# Changing a minibinder against Blautia RsbW

The target is the serine-protein kinase RsbW from Blautia.

Target sequence: MKELLVKATKDGMKIVLNTLDALMDSNNCPMKEKMEFLIAFEELFVNIVHYAYGKDIGYVHVLYEIVSDEENIISLKVQLKDRGAAYNPLAKEDPDITLSAAERKLGGLGIFMAKKFLDDITYERSNDENCLAFQKQFKAA

Starting binder: MKKVTIELSKKYIELAKAYIEDDKEAFNKVRDELAEEPDEDNINAFKAVVFALSLGYEVELKVKE

This is the structural model for those sequences.
Amino acid sequence: MKELLVKATKDGMKIVLNTLDALMDSNNCPMKEKMEFLIAFEELFVNIVHYAYGKDIGYVHVLYEIVSDEENIISLKVQLKDRGAAYNPLAKEDPDITLSAAERKLGGLGIFMAKKFLDDITYERSNDENCLAFQKQFKAA
Amino acid sequence: MKKVTIELSKKYIELAKAYIEDDKEAFNKVRDELAEEPDEDNINAFKAVVFALSLGYEVELKVKE
């Protein structure tokens, strides 16, 4: 896997988003899958920005790779690792929502969008480290 | 068929329309223009467009003035 070390800030997030945006383009990712992934990534990274380090500036270790299982089926796999306070964004139960409620509170539904947009997402806390692992599959356009 | 109306400014309507129509060139052009002055409310509305489409909704776009 390739890796980046960035600050747990919106500027650090932008560095990673730009890297992954370009990586998906170089693999001919369709616009819909790319935008779903980038939106999901932002929601997950923002949780780390807000909850992992409090007022301190911490770091996020970003591990990523592109793998191809069959012709035109591509998986982008990502791990976000931080040594901040333990926080599992997946522990919140999904509410029974309508889109009308989503329209009014979409900013509060970020994790639900991420769960919908991503093909897999898991959380682990081990050795004083949070690890959020997720992936998006697509076919090259 | 489920339908939702989402209000966006004129420039974000162009972005959302390009997304819905799968017009990559138009989408990238408008996205680059919007990156100079990001608008949080309209960005969230665009995320709502993406989310609604992923849930199988038909999306109607309305200009917010």

All structures and binding outcomes here are predictions from a modeled interface, not measurements.

Round 1. Changing the binder's Thr5 to Lys and Phe51 to Ile gave far lower predicted affinity than the start. In helix 3, Phe51 had rested against target Leu106, Met113, Lys116 and Phe117, while Ile reached only Met113 and Phe117. Binder Lys47 also lost its salt bridge to target Glu43. Position 5 made no steady contact, so the short, beta-branched Ile was the likelier cause.

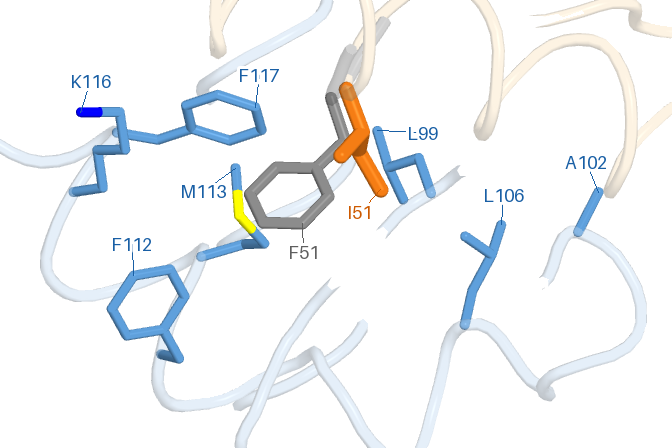
Phe51 to Ile near target Leu106, Met113, Lys116 and Phe117, with the old side chain gray, the new one orange and target residues blue. In every panel, a dashed line is a polar contact in that particular model; only those that persist from model to model count as bonds in the text.

Round 2. With Ala48 to Met and Phe51 to Leu, the design ranked higher and became the current lead. Position 48 traded target Leu106 for Leu109. Leu51 kept target Met113 and Phe117, gave up Leu106 and Lys116, and added Phe112. Flexible aliphatic side chains may fit this hydrophobic patch better, though neither change was tested alone.

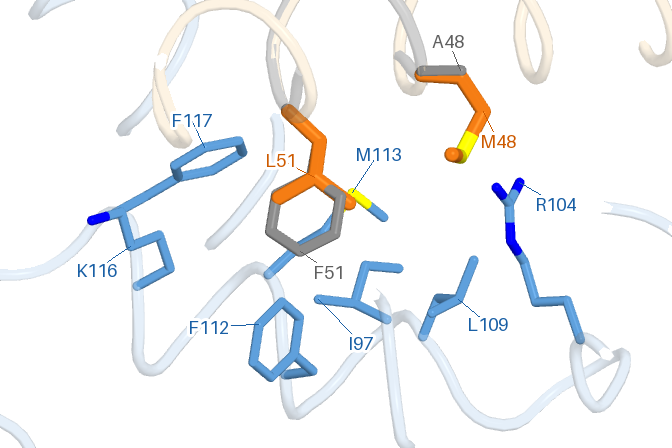
Phe51 to Leu and Ala48 to Met near target Leu109, Phe112, Met113 and Phe117.

Round 3. Glu21 to Asp and Asp22 to Asn left the ranking about the same, and neither was kept. Binder position 21, in helix 1, had no steady contact, and loop position 22 only grazed target Met31 before and after.

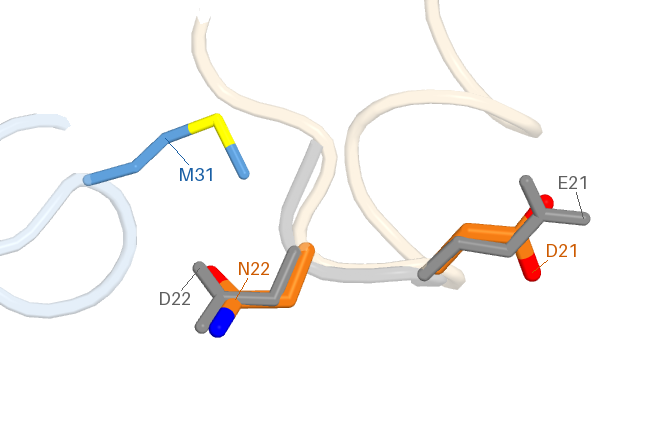
Asp22 to Asn and Glu21 to Asp, with target Met31.

Round 4. Lys47 to Asn and Leu55 to Gln, both in helix 3, left predicted affinity essentially unchanged, so the lead stood. Asn47 still touched target Ile39 and Met113 but lost the salt bridges to Glu42 and Glu43. Gln55 stayed against target Lys116, and binder Leu51 picked up target Leu99. Either those bridges contributed little or something offset their loss.

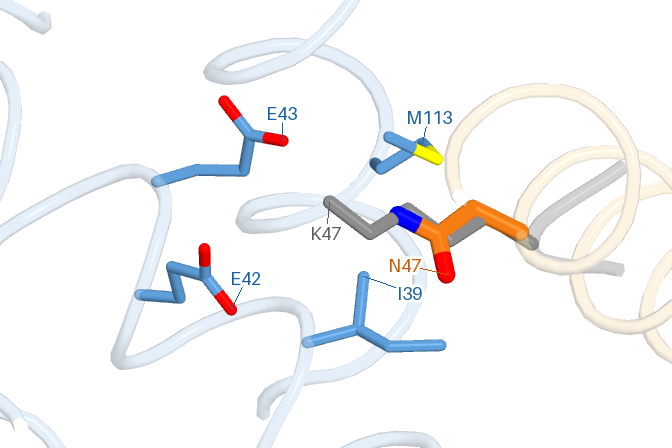
Lys47 to Asn near target Ile39, Glu42, Glu43 and Met113.

Round 5. The combination of Tyr19 to Gln, Arg31 to Tyr, Ser54 to Val and Leu55 to Tyr ranked far lower and could not be placed reliably on the target. In the lead, Tyr19 lay against target Met31, Lys32 and Met35, Arg31 paired with target Asp21, and positions 54 and 55 touched target Phe117 and Lys116 respectively. With contacts altered on all three helices, no single change could be blamed.

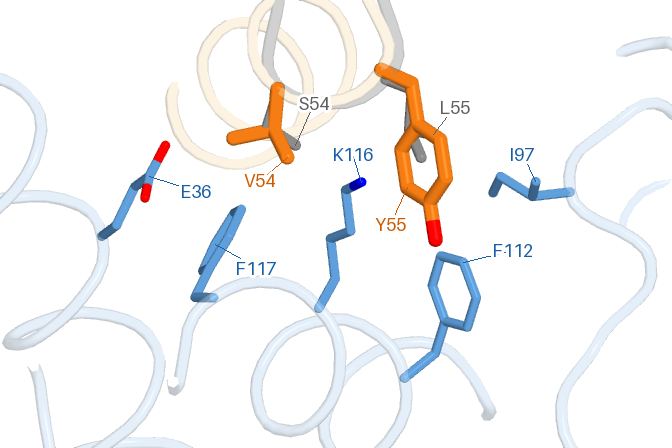
Leu55 to Tyr and Ser54 to Val, overlaid on the lead's pose near target Glu36, Lys116 and Phe117.

Round 6. Lys2 to Pro, Glu25 to Ala, Ser54 to Lys and Tyr57 to Arg gave higher predicted affinity, and all four were carried forward. Ser54 had touched only target Phe117; the longer Lys kept that contact and formed a salt bridge with target Glu36, despite the target's like-charged Lys136 nearby. Binder Arg31 and Met48 also gained target Met35 and Met113 respectively. The other three changed positions made no steady contact, which points to Lys54 without isolating it.

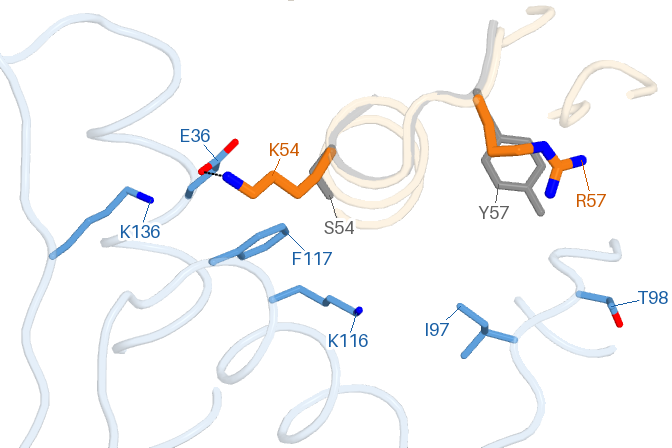
Ser54 to Lys and Tyr57 to Arg near target Glu36, Phe117 and Lys136.

Round 7. After Val4 to Ala, Ile20 to Val, Asp22 to Pro and Phe27 to Asp, predicted affinity was far below the current lead's, with no trustworthy pose. Phe27, in helix 2, had covered target Met31 and Met35, and Val4 had touched target Leu99; the other two positions were marginal. A carboxylate against two methionines was a plausible culprit, though the other changes could have disturbed the fold.

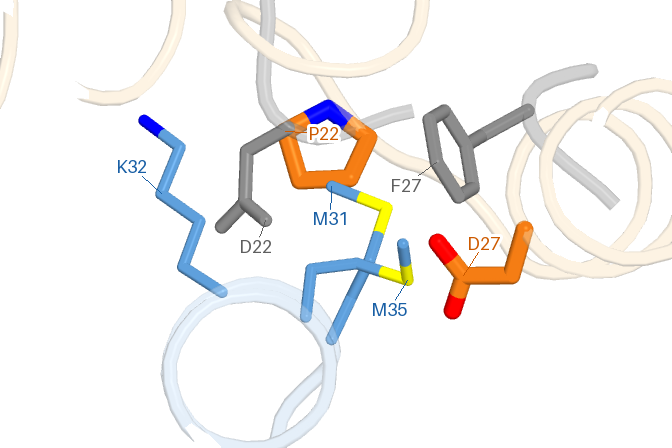
Phe27 to Asp and Asp22 to Pro, overlaid on the lead's pose near target Met31, Lys32 and Met35.

Round 8. A variant carrying Asp22 to Trp, Phe27 to Ile, Leu51 to Val and Lys54 to Val ranked far lower, and its placement was uncertain. Val54 could not replace the salt bridge to target Glu36, and Val51 offered less reach toward target Phe112, Met113 and Phe117. Three new beta-branched residues may also have strained the binder's helices.

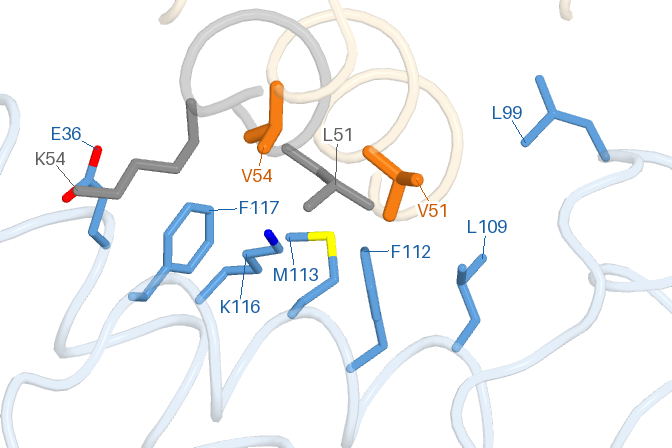
Lys54 to Val and Leu51 to Val near target Glu36, Phe112, Met113 and Phe117.

Round 9. Glu7 to Ala, Tyr19 to Phe, Arg31 to Phe and Leu51 to Phe lowered predicted affinity sharply. Position 31 lost its salt bridge to target Asp21 and its contact with Met35, and binder Lys47 left target Met113. Yet Phe19 added target Met31, and Phe51 added target Leu99 and Lys116, while position 7 stayed clear. The lost bridge or a poorer fit at 51 may have outweighed the wider contact.

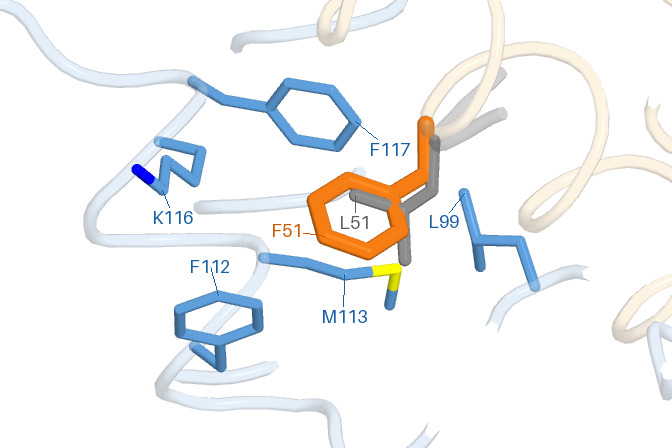
Leu51 to Phe among target Leu99, Phe112, Met113, Lys116 and Phe117.

Round 10. Ile20 to Lys, Ala26 to Glu, Asp32 to Ala and Arg57 to Tyr roughly tied with the lead and were dropped. Loop residue Tyr57 touched target Leu99 while binder Val4 lost it, and the other changes made little or no contact. Since restoring Tyr57 had no evident cost, Arg57 probably did not drive the gain in round 6.

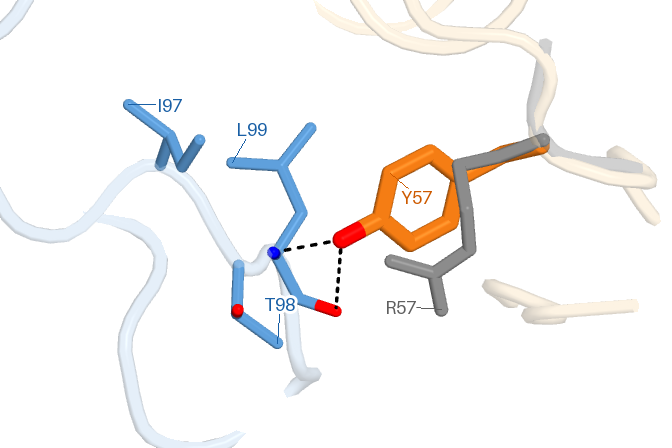
Arg57 to Tyr beside target Ile97, Thr98 and Leu99.

Round 11. With Ile6 to Gln, Lys24 to Arg, Phe27 to Trp and Glu40 to Tyr, the design ranked far lower and had no dependable pose. Binder Lys24 and Phe27 had both leaned on target Met31, so larger residues may have crowded it. Ile6 had no steady target contact, but a polar replacement in that strand might have loosened the fold.

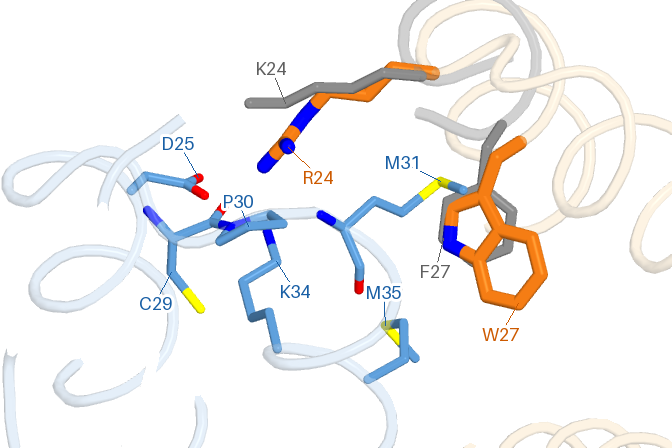
Lys24 to Arg and Phe27 to Trp, overlaid on the lead's pose near target Met31, Lys34 and Met35.

Round 12. Arg31 to Ala, Met48 to Leu, Leu51 to Asp and Ala52 to Asp produced much lower predicted affinity and no reliable complex. Leu51 had sat among target Phe112, Met113 and Phe117, where burying a charge should be costly. Ala31 also could not pair with target Asp21, so the damage may have had several sources.

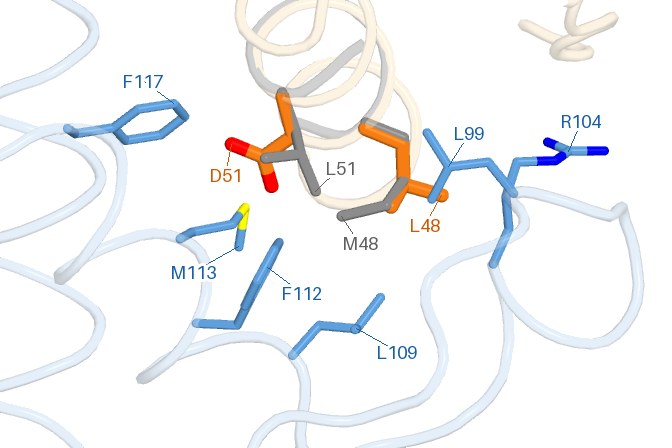
Leu51 to Asp and Met48 to Leu, overlaid on the lead's pose near target Leu109, Phe112, Met113 and Phe117.

Round 13. Thr5 to Asp with Phe27 to Ile ranked lower. Ile27 kept target Met31 but no longer reached Met35, which binder Phe46 now touched. Asp5 only brushed target Arg104, so the likelier cause was losing a ring that spanned both methionines.

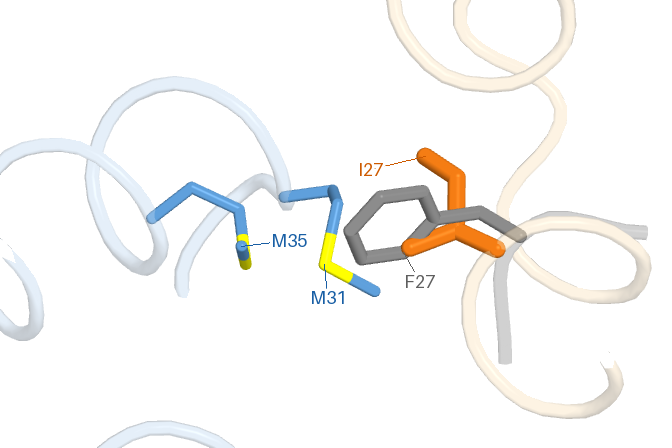
Phe27 to Ile beside target Met31 and Met35.

Round 14. Asp22 to Asn and Met48 to Leu made no real difference to predicted affinity, and the lead stayed. Met48 had touched target Arg104, Leu109 and Met113, whereas Leu kept only Arg104; position 22 remained peripheral. The methionine's extra contacts apparently mattered little, which cautions against crediting round 2 to the contact with target Leu109.

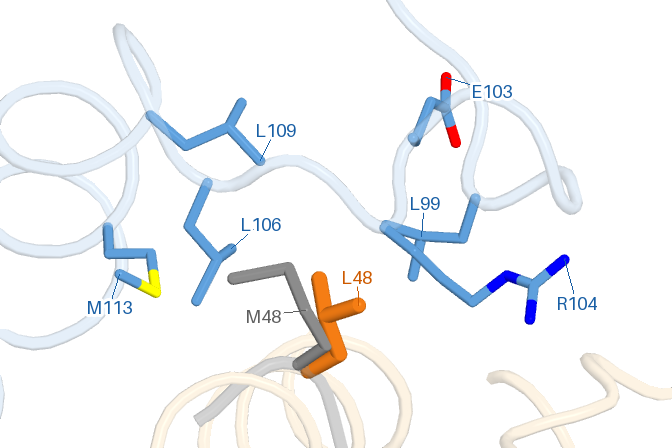
Met48 to Leu near target Arg104, Leu109 and Met113.

Round 15. For Arg31 to Tyr and Val50 to Ile, predicted affinity was lower. Tyr31 stayed on target Met35 and removed a like charge near Lys34, but gave up the salt bridge to Asp21. Ile50 kept target Phe117 yet lost Ile39, and binder Val4 lost target Leu99. Either change could have been responsible.

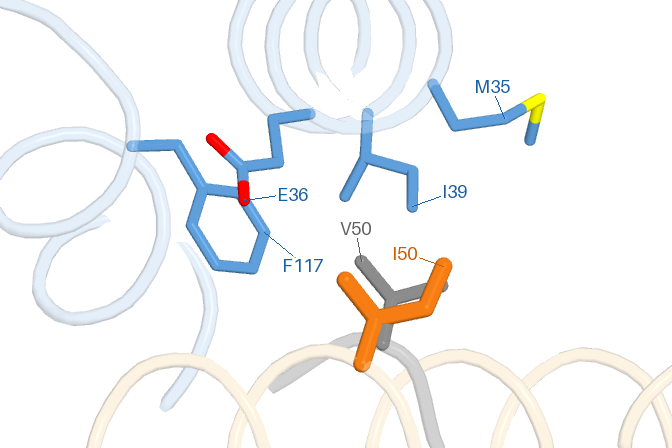
Val50 to Ile near target Met35, Glu36, Ile39 and Phe117.

Round 16. Ile6 to Glu, Ala18 to Val, Leu51 to Ala and Leu55 to Ala ranked far lower, without a credible pose. Leu51 had met target Phe112, Met113 and Phe117, and Leu55 had met target Ile97 and Lys116. Trimming both to methyl groups probably left that surface poorly covered, though the changes at 6 and 18 may also have affected folding.

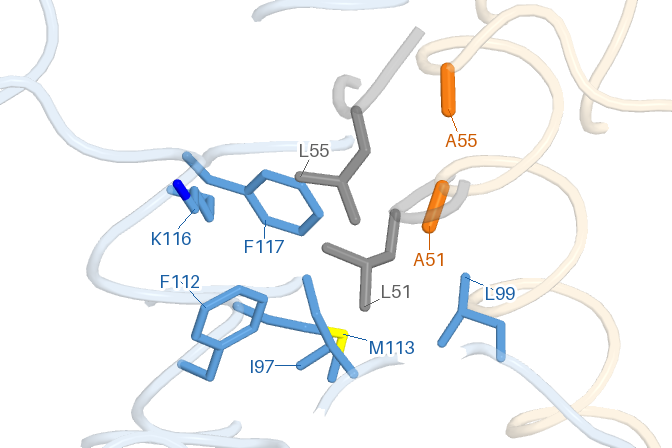
Leu51 to Ala and Leu55 to Ala, overlaid on the lead's pose near target Ile97, Phe112, Lys116 and Phe117.

Round 17. Glu7 to Ala, Tyr19 to Trp, Lys24 to Phe and Leu51 to Phe gave far lower predicted affinity. The new rings at 19, 24 and 51 added target Met31, Lys32 and Lys116 respectively, and binder Asp22 gained a salt bridge to target Lys32. However, binder Phe27 lost target Met31, and binder Arg31 lost its bridge to target Asp21. The added bulk may have displaced more useful contacts.

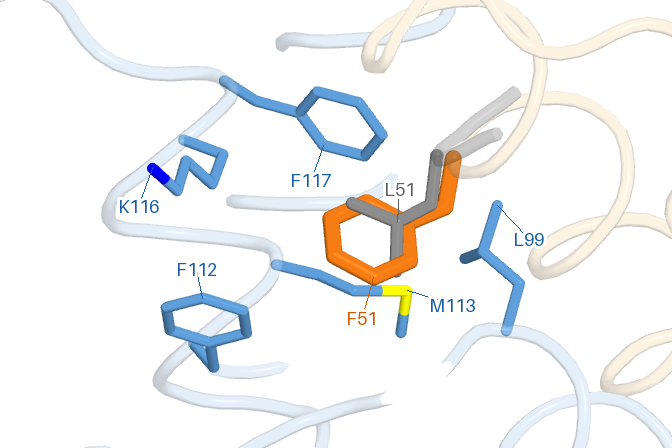
Leu51 to Phe near target Phe112, Met113, Lys116 and Phe117.

The best design overall came from round 6. It ranked higher than the start and carried Lys2 to Pro, Glu25 to Ala, Ala48 to Met, Phe51 to Leu, Ser54 to Lys and Tyr57 to Arg.

Final binder: MPKVTIELSKKYIELAKAYIEDDKAAFNKVRDELAEEPDEDNINAFKMVVLALKLGREVELKVKE

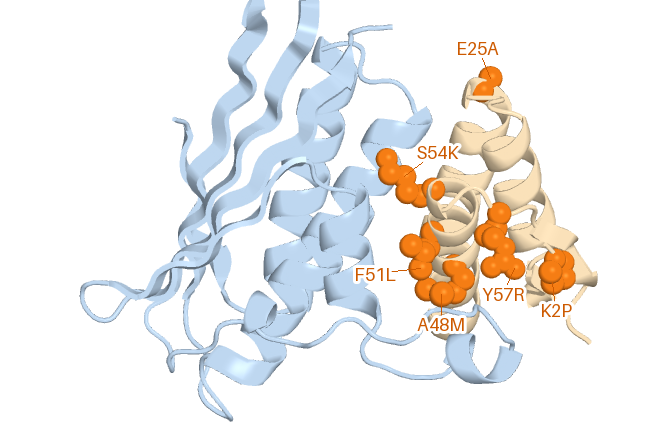
The final complex, with the target pale blue, the binder pale orange and side chains that differ from the start as orange spheres.

The predictions favor a binder whose helix 3 puts Leu51 against target Phe112, Met113 and Phe117, with Val50 on target Ile39 and Phe117, and Met or Leu at 48. On helices 1 and 2, they favor Tyr19 and Phe27 over the target's Met31, Lys32 and Met35. Long, positive side chains appear to suit the flanking acids, with binder Lys54 reaching target Glu36 and binder Arg31 reaching target Asp21. Binder positions 47 and 55 tolerated neutral polar residues together.

The predictions argue against charged, tiny or beta-branched residues at binder position 51, and returning to Phe there never helped. They also disfavor replacing Phe27, losing the Arg31 bridge, or crowding target Met31. These preferences are inferred from grouped changes, but they suggest that fit matters more here than extra contact.